Designing a minibinder against ferrous iron transporter A

An exposed leucine with arginines close by poses an awkward chemical problem. A binder must cover a greasy side chain while accommodating charged groups and backbone atoms that would otherwise be surrounded by water. Such a site, formed by a helix and neighbouring loops, lay on the target here, ferrous iron transporter A from Legionellales.

The target sequence was: MVNITELVQGDKVRLTSFGSTDMQYRRRLLSLGVTCGTEFSVVRLAPLGCPIQIEVRGTALTLRKEEANQLVLEYV

The starting design was a minibinder of 75 residues: MRNLRIAFVDLSFQFIRTGSSEVAKDMEFILGLMAKLDSRLRPLYNFIVKKLKEKGRITKEEAQEIVDGVLKILN

Co-folded model of the target and the binder:
């Protein structure tokens, strides 16, 4: 298990669970096609306190660690 | 529409496995967004809205019927 805050550029992970993620944020991710089982890779890691850019099926998404730190991930 | 279809199908599989009311409510939310993009989906959206409003849940058979309808419309 790994947390979003541990990831570095080039890491590839799979979402295993939303955990205790806020409902509105979970639904935002769902609307972008991010569900349990979705794999994504880290494209860019901004400095501490800045967003993390990931790629899901060729689409770039930006995650903030405060919103995403309850996601349950595993290395792929 | 691609991302919404992926999410809906995945949520439907999760519902068939678990029967979770939270998952069913997420299905309703996603189908609502899909119906805004393609009005042919509105009857299916209205169906899940009605079932959740009246019963607080849907059956696995109802979920399968909704999924089949969505995929038939979207190809």
């Amino acid at each position: 298990m790994v947390n979003i805050t541990e990831l570095v550029q080039g890491d590839k992970v799979r979402l295993t669970s939303f955990g205790s993620t806020d409902m509105q944020y979970r639904r935002r991710l769902l609307s972008l096609g991010v569900t349990c089982g979705t794999e994504f890779s880290v494209v860019r890691l901004a400095p501490l306190g800045c967003p993390i850019q990931i790629e899901v099926r060729g689409t770039a998404l930006t995650l903030r660690k405060e919103e995403a730190n309850q996601l349950v991930l595993e290395y792929v | 529409m691609r991302n919404l279809r992926i999410a809906f199908v995945d949520l439907s599989f999760q519902f068939i496995r678990t029967g979770s009311s939270e998952v069913a409510k997420d299905m309703e939310f996603i189908l609502g967004l899909m119906a805004k993009l393609d009005s042919r989906l509105r009857p299916l959206y209205n169906f899940i809205v009605k079932k959740l409003k009246e019963k607080g849940r849907i059956t696995k058979e109802e979920a399968q019927e909704i999924v089949d309808g969505v995929l038939k419309i979207l190809n």

All structures and effects on binding were computed rather than measured, so they may be mistaken. Each variant was made from and compared with the best design up to that point, called the baseline.

The first variant carried Q14E, in the binder's first helix, where the glutamine only grazed target residues T35 and C36. The change was predicted to be harmless but no gain, and the starting design remained the baseline. The glutamate made no lasting contact with the target, which suggested that the light touch it replaced was worth little.

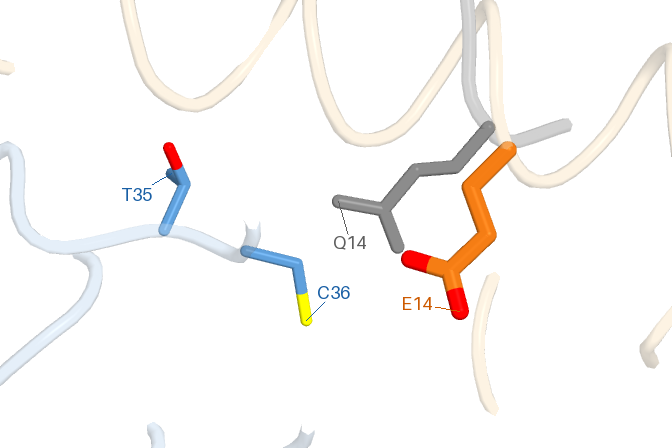
The Q14E change near target T35 and C36, with the old side chain in gray, the new one in orange and target residues in blue. Throughout, dashed lines are the polar contacts of just the one model drawn; only those that persist from model to model count as bonds in the text.

L11I altered a first-helix leucine that rested against target L30. The prediction was that this was harmful, so leucine stayed. No reliable binding arrangement emerged, leaving no new contacts to inspect. Isoleucine is just as greasy but branches closer to the backbone, so the difficulty was probably one of shape.

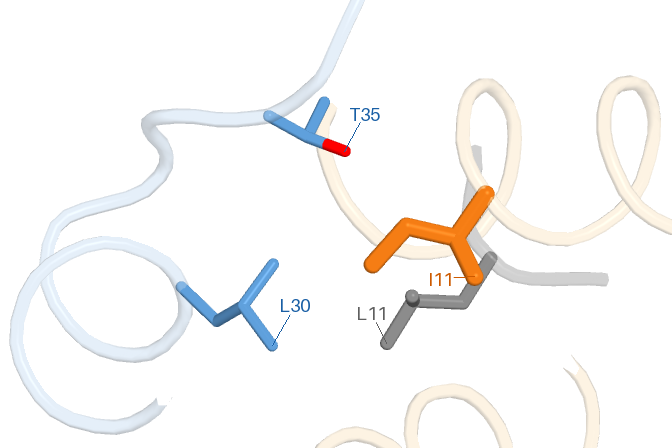
The L11I change beside target L30 and T35.

In the second helix, K25E reversed the charge of a residue whose backbone formed a hydrogen bond with target R27. It was predicted to be helpful and became part of the baseline. The glutamate kept the same backbone bond and gained no salt bridge. The likely benefit was longer-range electrostatics, since a positive charge had been removed from the neighbourhood of an arginine.

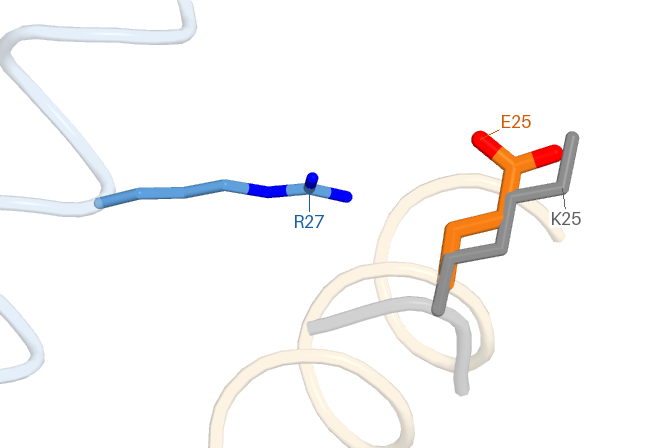
The K25E change with target R27.

N3Y replaced a first-helix asparagine that lay against target L32 and G33 and hydrogen-bonded to the L32 backbone. This variant was set aside, the change being predicted to be harmful. The tyrosine touched target L32 and R57 and bonded to T59, while binder R2 no longer sat near the like charge of R57. Those apparent gains seemingly did not make up for putting a bulky ring where a small amide had fitted closely.

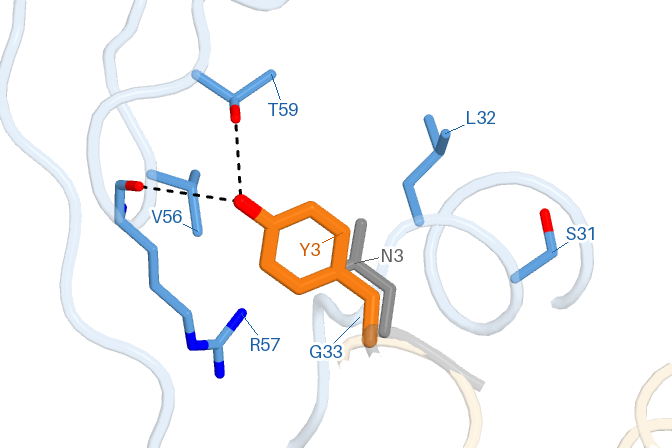
The N3Y change among target S31, L32, G33, V56, R57 and T59.

E25A+L44E paired a change at the glutamate whose backbone bonded to target R27 with one at a third-helix leucine that had no regular partner on the target. Together they were predicted to be harmless, and the baseline stood. Alanine preserved the backbone bond, and E44 stayed out of the interface. Unless the two changes offset each other, losing the lysine at binder position 25 had mattered more than gaining an acid.

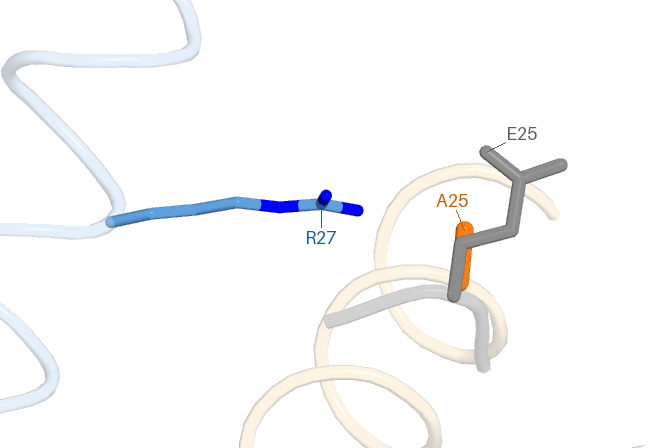
The E25A change with target R27.

N3E put an acid in place of the asparagine that met target L32 and G33. The predicted effect was neutral, and asparagine was retained. Glutamate still lay against both residues but lacked the hydrogen bond to the L32 backbone, and binder R2 was again no longer close to target R57. Either that bond was dispensable or reduced repulsion balanced its loss.

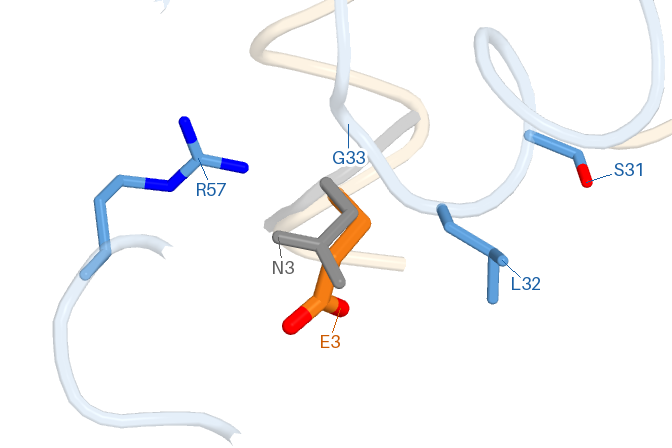
The N3E change near target S31, L32, G33 and R57.

F29Y added a hydroxyl to a second-helix ring that leaned on target R27. Predicted to be harmless without offering an advantage, it was not kept. Tyrosine met R27 as phenylalanine had. Aromatic rings often lie favourably against arginine, and the hydroxyl apparently added nothing to that pairing.

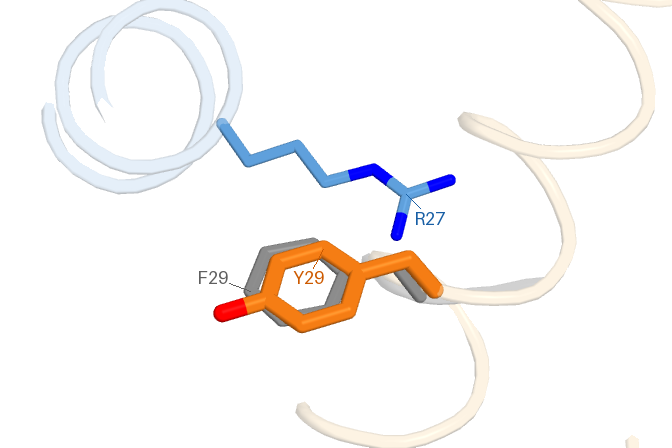
The F29Y change beside target R27.

D10N removed the charge from a first-helix aspartate that, in this baseline, rested against target T35. The change was predicted to be helpful and was carried forward. Asparagine kept the T35 contact and formed a hydrogen bond to the backbone of target C36. An amide can donate hydrogen bonds as well as accept them, and is easier to withdraw from water than a carboxylate, so it probably suited this uncharged stretch of loop.

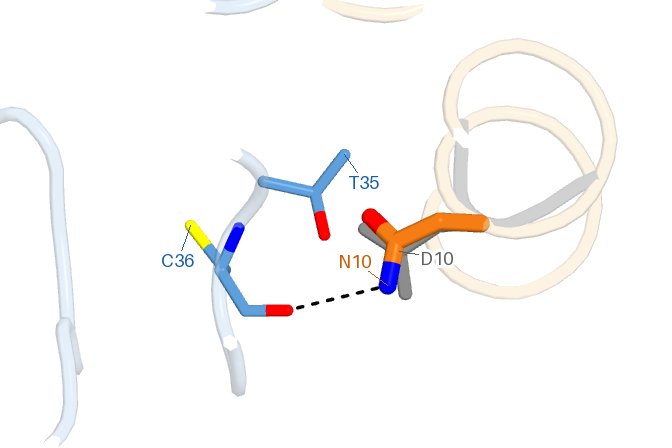
The D10N change with target T35 and C36.

In E22M+V67L, the second-helix glutamate had lain along target R26 and formed a salt bridge with it, whereas the fourth-helix valine had no persistent contact with the target. The pair was predicted to be helpful, and both joined the baseline. Methionine lay against R26 without the salt bridge, and L67 remained off the interface. Methionine may have covered the arginine's hydrocarbon stem, or leucine may have steadied the binder's fold, but neither could be credited alone.

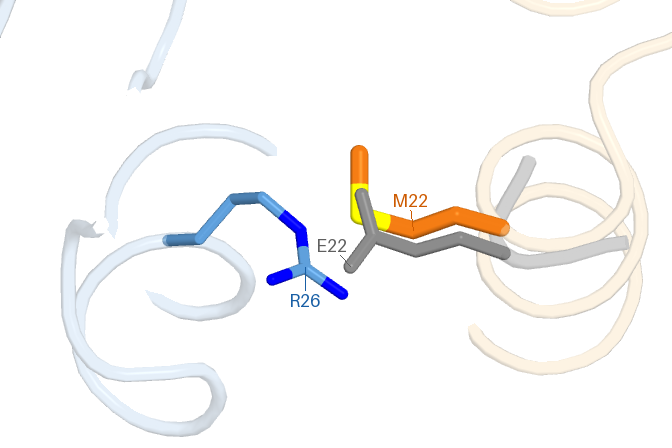
The E22M change beside target R26.

A7L enlarged a first-helix alanine that lightly brushed target L30, G33 and T35. This was predicted to be very harmful, and alanine stayed. The variant could not be placed on the target with any certainty. The alanine probably sat where the two proteins approached too closely to admit a leucine, so its faint contacts need not have meant spare room.

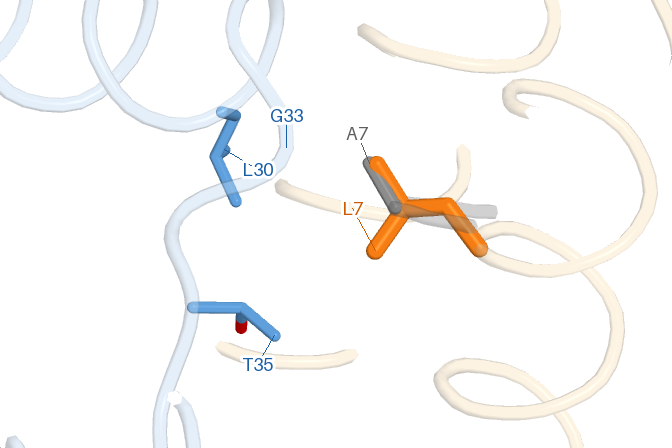
The A7L change among target L30, G33 and T35.

L11S exchanged the leucine resting on target L30 for a small polar residue. The exchange was predicted to be harmful and was dropped. Serine only skimmed target L30 and T35. Binder M22 gained a contact with target M23, but binder N3 lost its contact with target G33, and target R27 lost both its bond to the E25 backbone and its salt bridge with D26. Taken with L11I, this suggested that leucine's particular size and shape helped seat both helices.

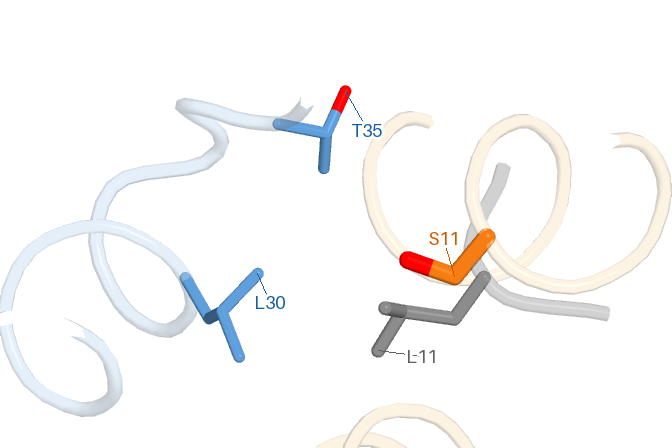
The L11S change beside target L30 and T35.

A7S+M22E altered the alanine near target L30, G33 and T35, and restored glutamate where methionine lay along target R26. The combination came out as harmless in the prediction, leaving the baseline as it was. Serine touched target L30 and hydrogen-bonded to its backbone, while E22 recovered the salt bridge with R26. A small side chain thus appeared to fit at binder position 7, although a gain from one change could have hidden a loss from the other.

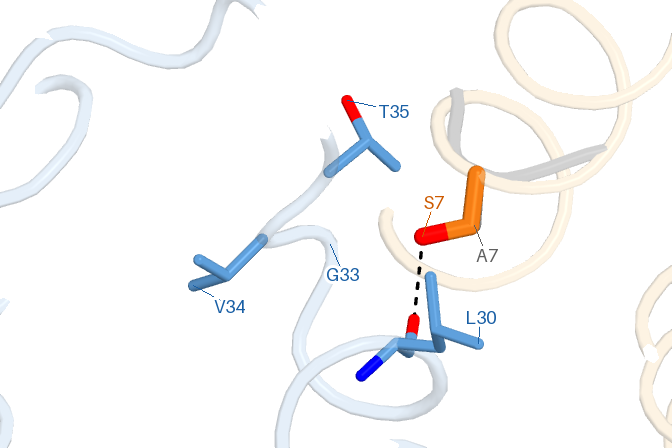
The A7S change among target L30, G33, V34 and T35.

E25D shortened the acidic residue whose backbone bonded to target R27. It was predicted to make little difference, so glutamate remained. Aspartate made the same bond, as lysine and alanine had. This fitted the idea that side-chain length mattered little here, provided the residue was not positive.

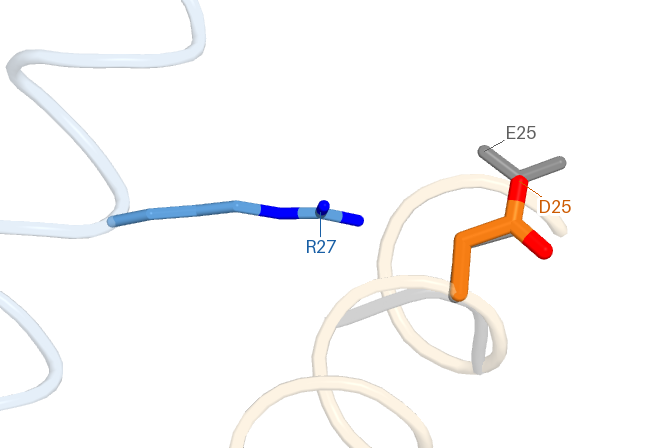
The E25D change with target R27.

A7Y+F29L placed a ring at the alanine facing target L30, G33 and T35, and removed the ring that lay against target R27. The pair was predicted to be severely harmful, and neither change was kept. No dependable model of the complex resulted. Crowding at binder position 7 would agree with A7L, but F29L was never tested alone and might have contributed.

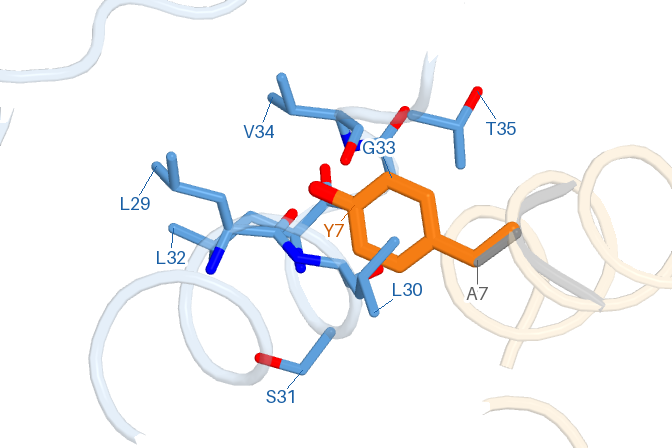
The A7Y change, with the variant laid onto the earlier design's pose, beside target residues L29 through T35.

L33D introduced an acid at a second-helix leucine that only just reached target S31. The predicted effect was very harmful, and the leucine was retained. Aspartate made the same marginal contact, so the contacts did not explain the result. One possibility was that a charged residue with a poor tendency to form helices disturbed the binder's own packing.

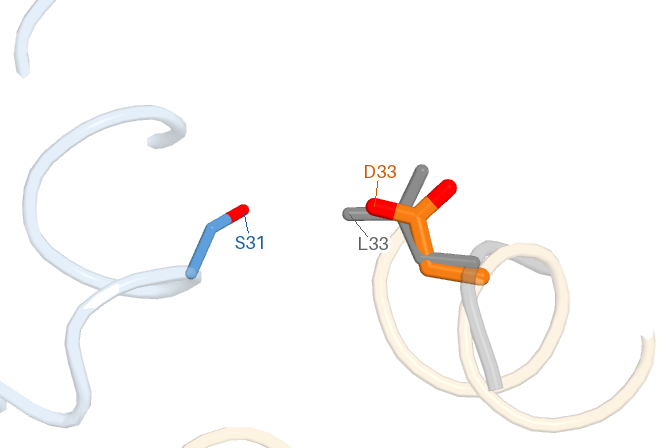
The L33D change near target S31.

N3S+D26E changed the asparagine bonded to the backbone of target L32, along with a second-helix aspartate that formed salt bridges with target R26 and R27 and touched L30. These changes were predicted to be highly harmful together and were discarded. The binder had no trustworthy position on the target. The longer acid may have misplaced its charge, or serine may have been too small to meet the target, and the variant could not separate those explanations.

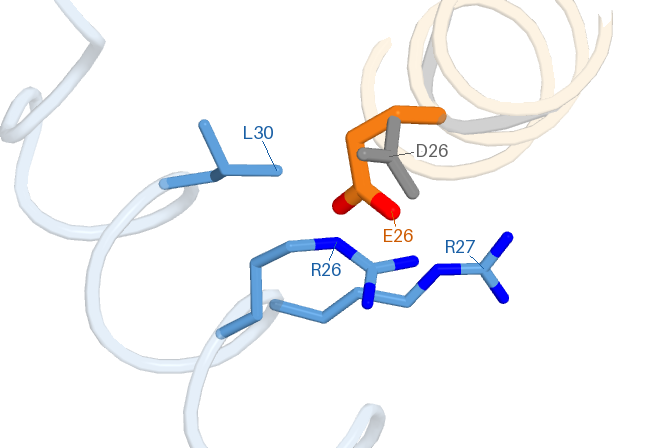
The D26E change, with the variant laid onto the earlier design's pose, near target R26, R27 and L30.

Q14K put a positive charge on the first helix, where the glutamine now rested against target C36. It was predicted to be strongly harmful, and the baseline held. The binder shifted on the target, lysine found no stable partner, and binder N10 lost a hydrogen bond that it made to target T35 in this baseline. Since glutamate had been tolerated here in the starting design, an added positive charge facing an arginine-rich site was a plausible cause.

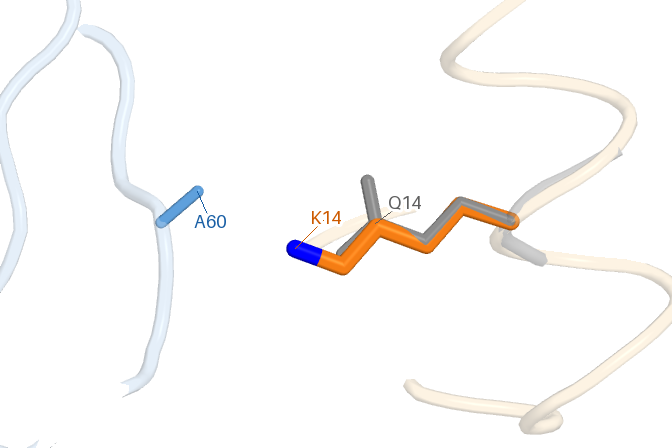
The Q14K change, with the old binder laid onto the new pose and target A60 drawn.

The best design overall carried D10N+E22M+K25E+V67L, and its sequence was: MRNLRIAFVNLSFQFIRTGSSMVAEDMEFILGLMAKLDSRLRPLYNFIVKKLKEKGRITKEEAQEILDGVLKILN

It was predicted to be a far better binder than the starting design, and its interface was modelled with confidence.

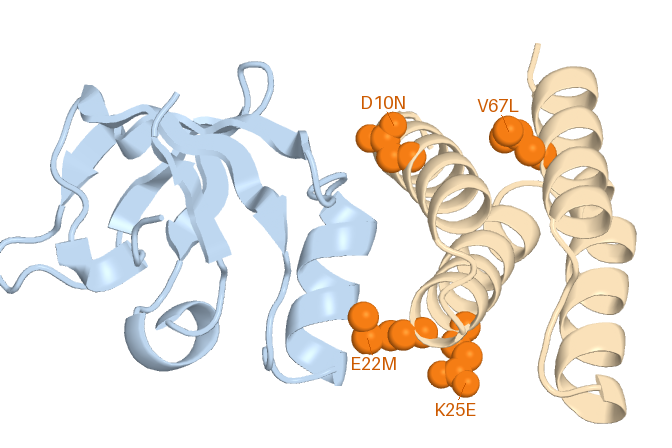
The whole final complex, with the target in pale blue, the binder in pale orange and side chains that differ from the start as orange spheres.

Taken together, the predictions favoured a binder that covered target L30 and S31 with hydrophobic side chains, supplied by binder L4, L11 and I30. Of these only position 11 was varied, and leucine was preferred to isoleucine or serine. Binder position 7 needed to stay small, as alanine or perhaps serine. Toward target L32 through C36, the favoured binder residues were asparagine over aspartate at 10, asparagine or glutamate at 3, and glutamine at 14, where glutamate was also tolerated.

Against target R26 and R27, the favoured arrangement had binder D26 forming salt bridges, an aromatic ring at 29, and a backbone hydrogen bond from an acidic or possibly neutral residue at 25. The choice between methionine and glutamate at 22 remained unresolved. The predictions argued against bulk at 7, tyrosine at 3, lysine at 14 or 25, aspartate in place of binder L33, and the combination N3S+D26E.